# Substitutions in a minibinder against a blue copper domain protein

A loop tyrosine, flanked by nonpolar side chains with charged residues beyond them, marks the binding site on the target, a blue (type 1) copper domain-containing protein. The binder is a 66-residue, three-helix minibinder. All structures here are predicted, and every binding outcome is computed from their interfaces rather than measured.

Target sequence: MKKLIAILVVFVGFSITTQAQNKMMKKDVKTVSLEQTKGEFTQKSITLSPGTYVFEIANTGVGHDVGFVLAPKGKTDAANHIKNAYVTEVVKNNTSGHSKEVTLKKGEYVYFCPLNPTPQYTLVVK

Starting binder: MLERFERFLKLFRDFTGENGIYAGAMALTFAENNAEEFENDPELRKLYAELEAEFAAKLKEYEASQ

Backbone model:
Amino acid sequence: MKKLIAILVVFVGFSITTQAQNKMMKKDVKTVSLEQTKGEFTQKSITLSPGTYVFEIANTGVGHDVGFVLAPKGKTDAANHIKNAYVTEVVKNNTSGHSKEVTLKKGEYVYFCPLNPTPQYTLVVK
Amino acid sequence: MLERFERFLKLFRDFTGENGIYAGAMALTFAENNAEEFENDPELRKLYAELEAEFAAKLKEYEASQ
Repeated sequence: MKKLIAILVVFVGFSITTQAQNKMMKKDVKTVSLEQTKGEFTQKSITLSPGTYVFEIANTGVGHDVGFVLAPKGKTDAANHIKNAYVTEVVKNNTSGHSKEVTLKKGEYVYFCPLNPTPQYTLVVK
Repeated sequence: MLERFERFLKLFRDFTGENGIYAGAMALTFAENNAEEFENDPELRKLYAELEAEFAAKLKEYEASQ
């Protein structure tokens, strides 16, 4: 009986353990809900503890697209905006939108919308 | 993806001055947050290149006006 010896180049595949990486600890992420009407936010100031947040922005009858800006107090130019606090899509009239997760440390911040527009409002993390 | 980005582009193109800079920053941030889709879609790449050029022009104009 002739035995066929096949030289099998076994590609030793690295076992990808990505399934183990999918087991995540539960995140502690809180939602801050804000509402814009024409010319203003209905929330006039905010106090938070340090932590990770998602901002939800309601556009209540502003009549056009709005956004959201969070910045350190006194550093409100675009280069200093907290980019993760930008809404992930424009917020159409009579809809809601949200930011990405924003990790905030102790400090003073302002929030506003240049598109509405609104005044600047204080957000304190303490 | 394309429709969502085009809405940011319209917003950016409709504004001048500081509001135009903000709208451009939003659009750039949207693209950065979705970089894989932008790399893999020729139409999104084309629109992103347009955004970069137009944003640079608006920023230069804004800085000259300060």

The tyrosine is target Y86, initially covered by Y22, A25, M26 and T29 of binder helix 2. Helix 1 faces target D65, E89, V90, K92 and L115. Each candidate carries substitutions in the binder and is compared with the working design, the best sequence up to that point.

## 1. F8L and N19D

With F8L and N19D, predicted affinity falls. In helix 1, binder F8 lies against target E89 and V90, whereas leucine reaches only V90. In helix 2, aspartate retains little of the contact that binder N19 makes with target P114. Either loss could matter, and new contacts from binder M26 to target V87, E89 and V90 apparently do not compensate.

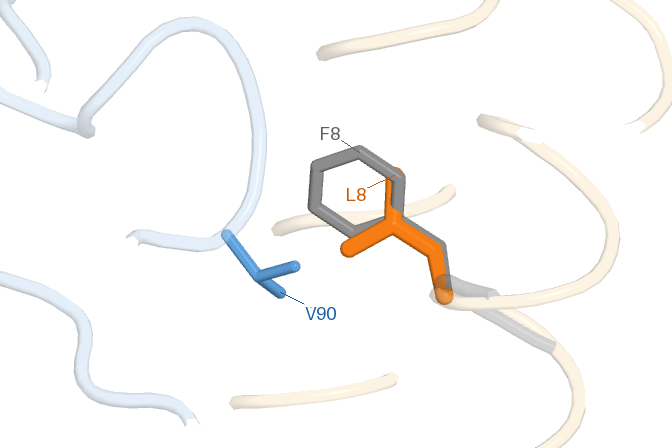
F8L beside target V90, with the old binder laid onto the new pose, the old side chain gray, the new one orange and the target residue blue. In every panel, a dashed line is a polar contact in that particular model; the text goes by what most predictions agree on, which may be fewer bonds.

## 2. Y22K and F30T

The candidate carrying Y22K and F30T is a far poorer predicted binder. Binder Y22 hydrogen-bonds to the backbone of target F68 and sits among target V69, Y86, P114 and L115, while binder F30 only grazes target T88. The variant cannot be placed reliably. A lysine charge may be costly in these largely nonpolar surroundings, although F30T could also contribute.

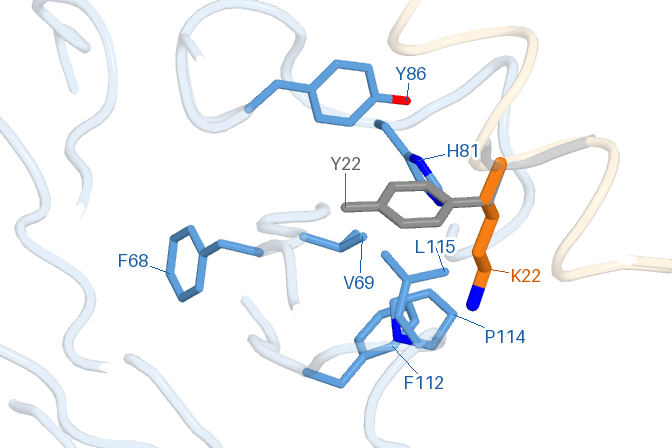
Y22K, laid onto the earlier pose, among target F68, V69, Y86, P114 and L115.

## 3. N33E

N33E is computed to be unfavorable. Binder N33, in helix 2, hydrogen-bonds to target K100, and glutamate forms a salt bridge there instead. Binder N19 also gains a hydrogen bond to the backbone of target P114. These contacts do not explain the decline, though the ion pair may fail to repay the cost of stripping water from its charges.

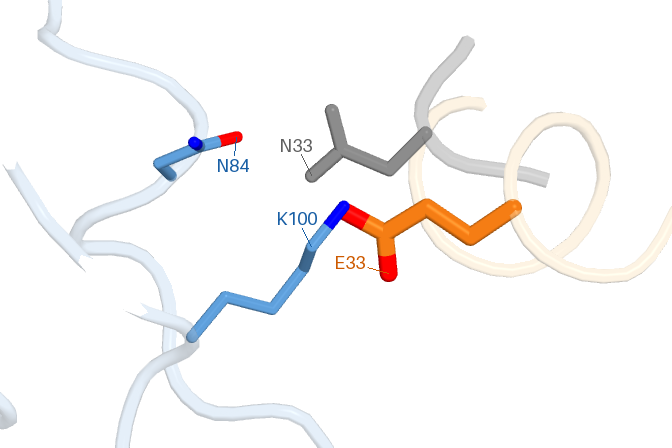
N33E with target N84 and K100.

## 4. T29I

Predicted affinity is lower with T29I. Threonine in helix 2 rests against target Y86, and isoleucine keeps that contact while reaching target K83. However, the binder moves and its N19 loses contact with target P114. The larger side chain may gain local contact at the expense of the fit elsewhere along the helix.

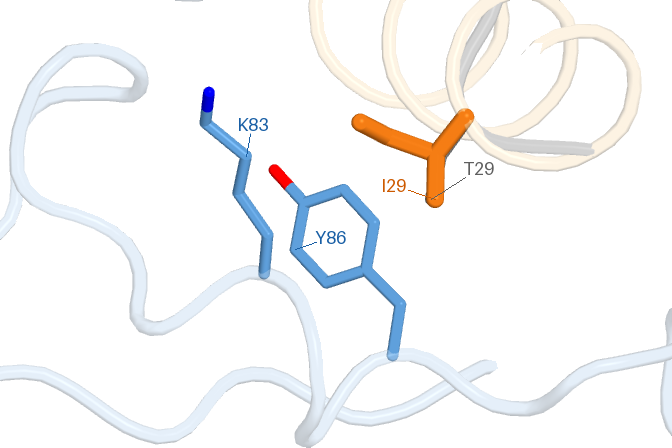
T29I with target K83 and Y86, the old binder laid onto the new pose.

## 5. R7Y and F8I

Together, R7Y and F8I have a strongly negative predicted effect. Binder R7 forms a salt bridge with target D65 and touches target V90 and K92, next to the F8 ring in helix 1. The variant has no dependable binding geometry. Tyrosine cannot supply the charge, and isoleucine lacks the flat aromatic face, so either may be responsible. The starting sequence remains the working design.

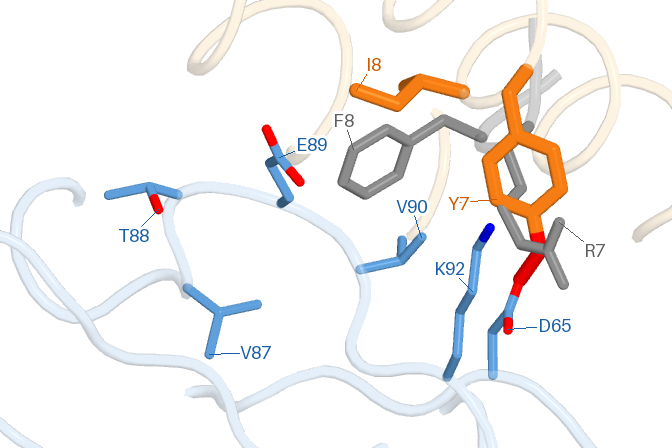
R7Y and F8I with target D65, E89, V90 and K92.

## 6. Y22I and L28F

With Y22I and L28F, predicted affinity rises sharply, and both enter the working design. Isoleucine gives up the tyrosine's hydrogen bond to target F68 and its contacts with target V69, Y86 and L115. It keeps target P114 and meets target H81 as the binder repositions. A smaller side chain may let helix 2 settle more favorably. Binder position 28 has no persistent target contact before or after, but an indirect benefit from L28F cannot be excluded.

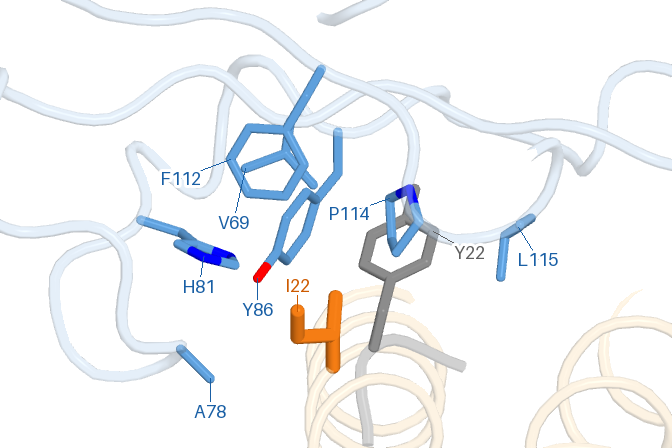
Y22I among target V69, H81, Y86, P114 and L115.

## 7. I22F and F55Y

I22F with F55Y gives a poorer predicted binder. Phenylalanine keeps target H81 and P114 and regains target V69, Y86 and L115. The binder reorients, and its L11 trades target V90 for L115. Position 55, in binder helix 3, stays outside the interface. A ring at position 22 may disturb the overall fit despite touching more of the target, but its effect is not separated from that of F55Y.

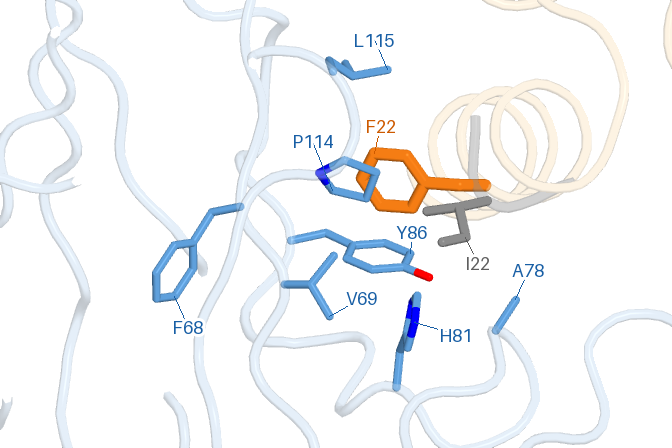
I22F among target V69, H81, Y86, P114 and L115.

## 8. F8V and E39D

Predicted affinity is much lower after F8V and E39D. The modelled complex is too uncertain to assign new contacts. Binder E39, in helix 2, has no regular partner on the target, which makes F8V the likelier cause: valine is probably too short to cover target E89 and V90 as the ring does.

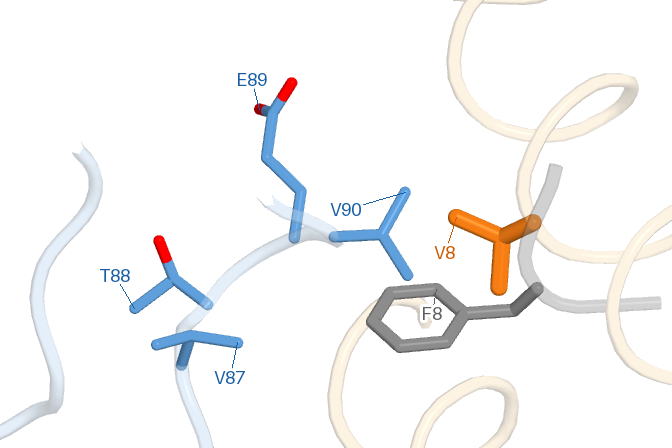
F8V with target V87, T88, E89 and V90.

## 9. M26I and A31F

The pair M26I and A31F is computed to be highly unfavorable. In helix 2 of the working design, M26 spans target Y86 and P114, while A31 makes no lasting target contact. No trustworthy placement emerges for the variant. Branched isoleucine may fit poorly where flexible methionine lies, or the added bulk at position 31 may disrupt the binder's fold.

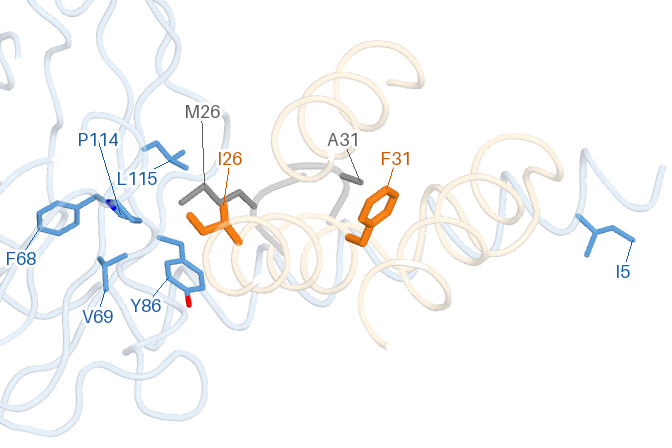
M26I and A31F with target residues including Y86, P114 and L115.

## 10. F8I and K10E

When F8I is combined with K10E, predicted affinity falls steeply. Binder K10, in helix 1, does not consistently touch the target, and the variant's binding mode is unresolved. Leucine, valine and isoleucine at position 8 all accompany declines, suggesting that target E89 and V90 suit an aromatic ring, although none of these substitutions is tested alone.

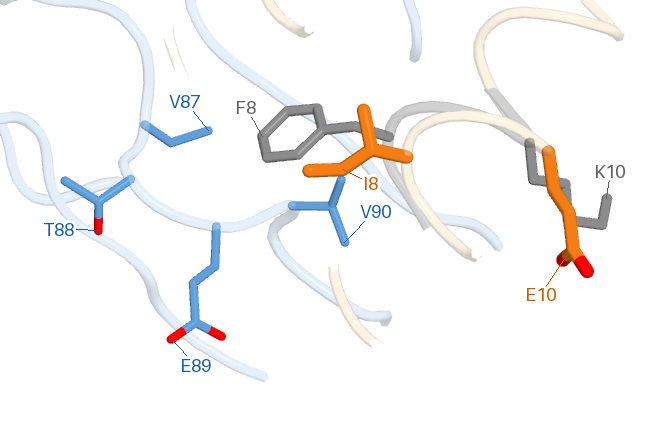
F8I and K10E, laid onto the earlier pose, with target V87, T88, E89 and V90.

## 11. M1L and E52K

The predicted effect of M1L with E52K is negative. Neither the binder's first residue nor position 52 in helix 3 engages the target steadily, before or after substitution. The binder's placement changes, but direct contacts do not account for the result.

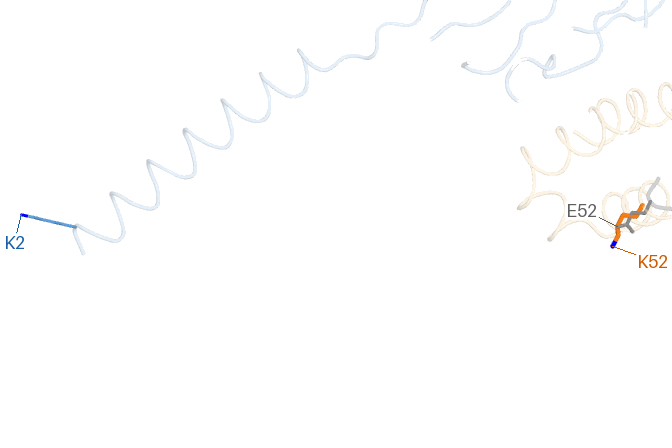
E52K with target K2.

## 12. F55V

F55V lowers predicted affinity. Neither side chain at this helix 3 position holds a target contact, yet the binder moves and its L11 picks up target L115. Because F55Y also appears in a poorer candidate, phenylalanine may help support the helices that form the interface.

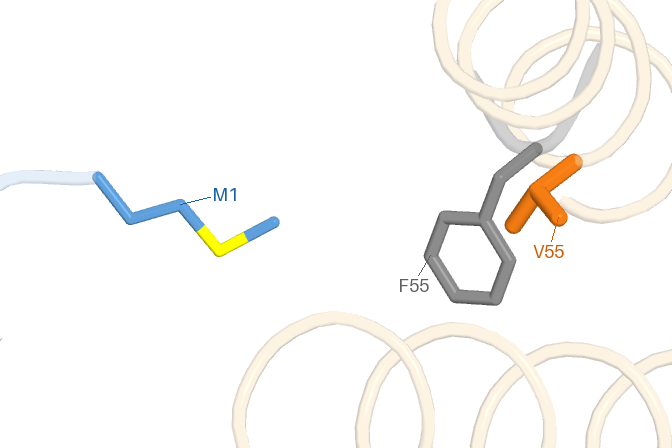
F55V with target M1.

## 13. E32W and N33Y

E32W and N33Y make a much poorer predicted binder. Tryptophan loses the marginal contact between binder E32 and target K83. Tyrosine still touches target K100 but exchanges the hydrogen bond to it for bonds to the side chain and backbone of target N84. The binder is displaced, perhaps by the added bulk on this polar edge. Taken with N33E, the result suggests that position 33 suits a small, neutral amide, though E32W may share responsibility.

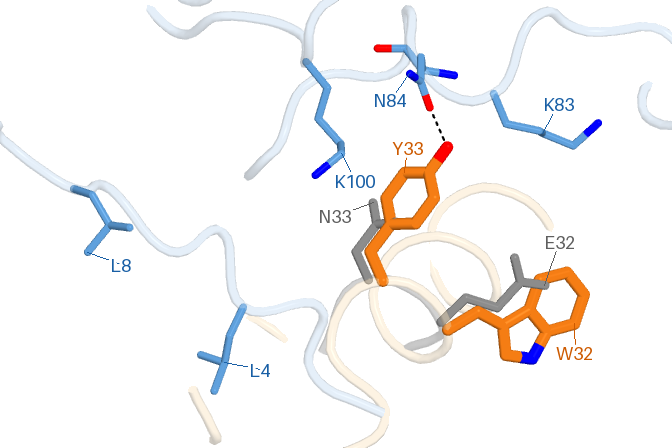
E32W and N33Y with target residues including K83, N84 and K100.

## 14. F15I and D41S

Predicted affinity is higher with F15I and D41S, and both are carried forward. Each lies in a binder loop. Isoleucine preserves the phenylalanine's contact with target L115, and the binder adjusts so that its M26 also reaches that leucine. Position 41 remains off the interface. A more compact residue at position 15 may allow a closer fit around target L115, but neither substitution can be credited alone.

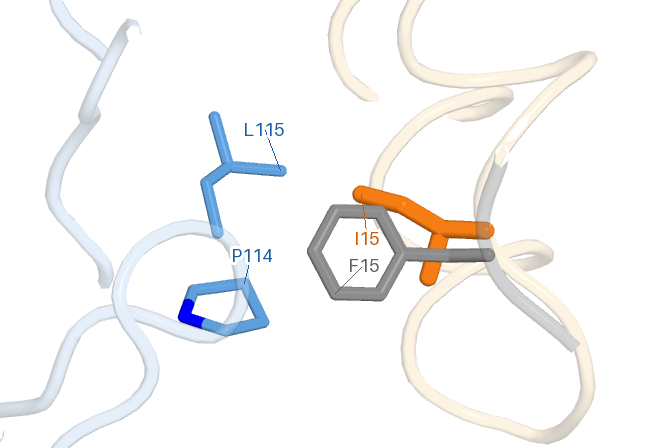
F15I with target P114 and L115.

## 15. I22D

I22D is computed to be favorable and joins the working design. Aspartate touches target H81 and P114, as isoleucine does, while binder N19 loses a hydrogen bond to the backbone of target P114. The contacts alone do not explain the gain. A short carboxylate may complement the neighboring histidine, although no salt bridge is modelled. That reading is consistent with the poorer showing of candidates bearing lysine or an aromatic ring here.

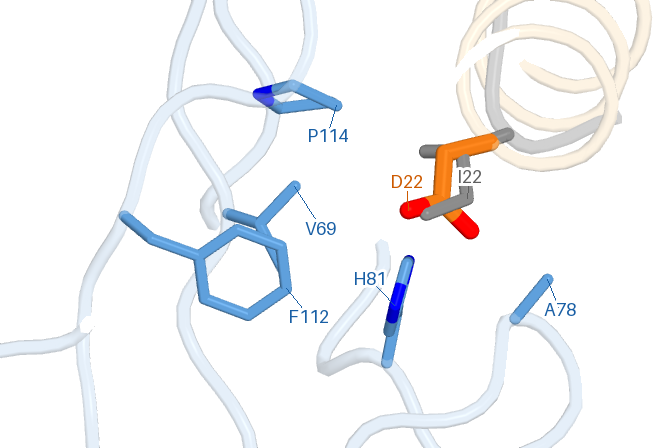
I22D among target V69, A78, H81, F112 and P114.

## 16. L11A

L11A leaves predicted affinity essentially unchanged, and the working design keeps leucine. Binder L11, in helix 1, touches target D65, V90 and L115, whereas alanine retains only L115. Meanwhile, binder R4 gains a hydrogen bond to the backbone of target T88, which binder F8 now also touches. These additions may offset the lost surface.

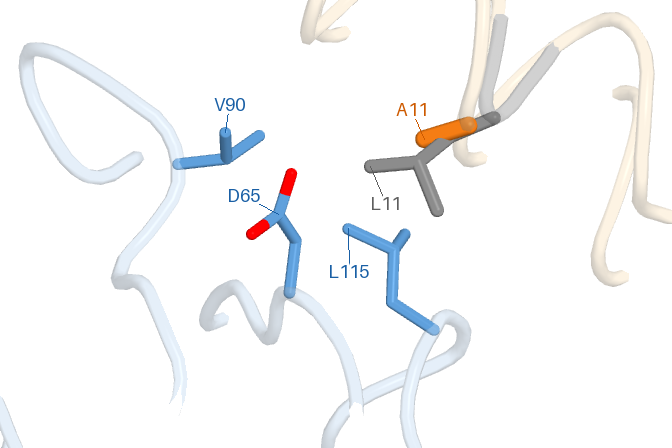
L11A with target D65, V90 and L115.

## 17. E32Q

The predicted effect of E32Q is neutral, and the substitution is not retained. Binder E32 forms a salt bridge with target K83, while glutamine finds no stable partner on the target. This ion pair at the edge of the site therefore seems to contribute little, possibly because water competes for both charges.

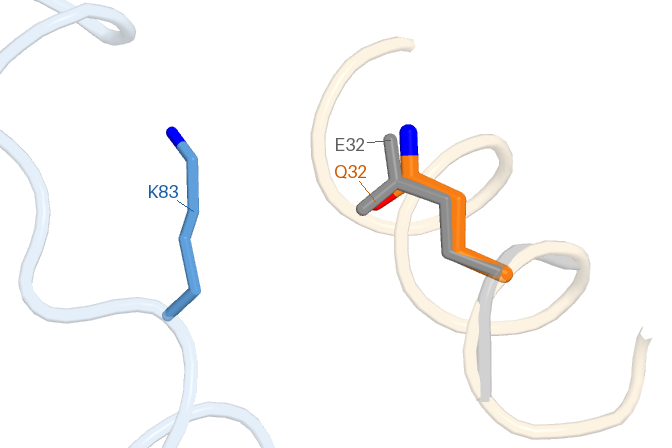
E32Q with target K83.

## The best design and the target's preferences

Candidate 15 is the best overall and a far better predicted binder than the start, from which it differs by F15I, Y22D, L28F and D41S. Its interface is modelled with confidence.

Final binder: MLERFERFLKLFRDITGENGIDAGAMAFTFAENNAEEFENSPELRKLYAELEAEFAAKLKEYEASQ

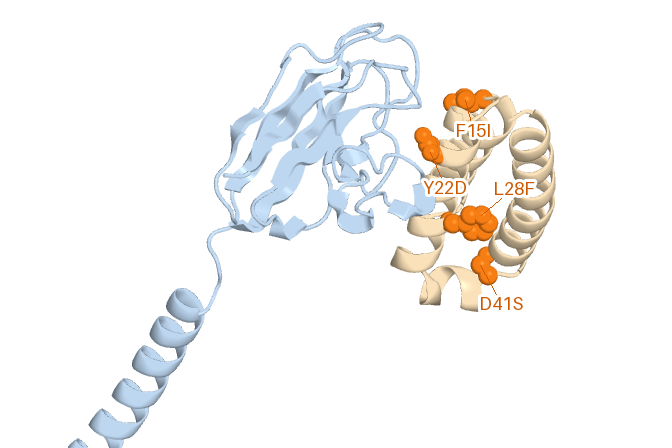
The whole final complex, with the target pale blue, the binder pale orange and the side chains that differ from the start as orange spheres.

The predictions favor a largely nonpolar center with a polar border. On binder helix 1, they favor an aromatic F8 against target E89 and V90. Around it, binder E3, R4 and R7 pair with target K92, E89 and D65, respectively, although the value of each pair is not isolated. Binder I15 and a flexible M26 cover target L115, with M26 and a small T29 also meeting target Y86. Binder position 22 does best with a short side chain near target H81 and P114, aspartate ahead of isoleucine, and position 33 with asparagine hydrogen-bonded to target K100. Positions 11 and 32 tolerate alanine and glutamine, respectively.

The predictions disfavor isoleucine at binder position 29, glutamate at 33 and, away from the interface, valine at 55. On the less direct evidence of paired substitutions, they also argue against aliphatic residues at 8, lysine or aromatic rings at 22, isoleucine at 26 and bulky aromatics at 32 and 33. Across this site, they favor side chains that fit the available space over those that simply touch more of the target.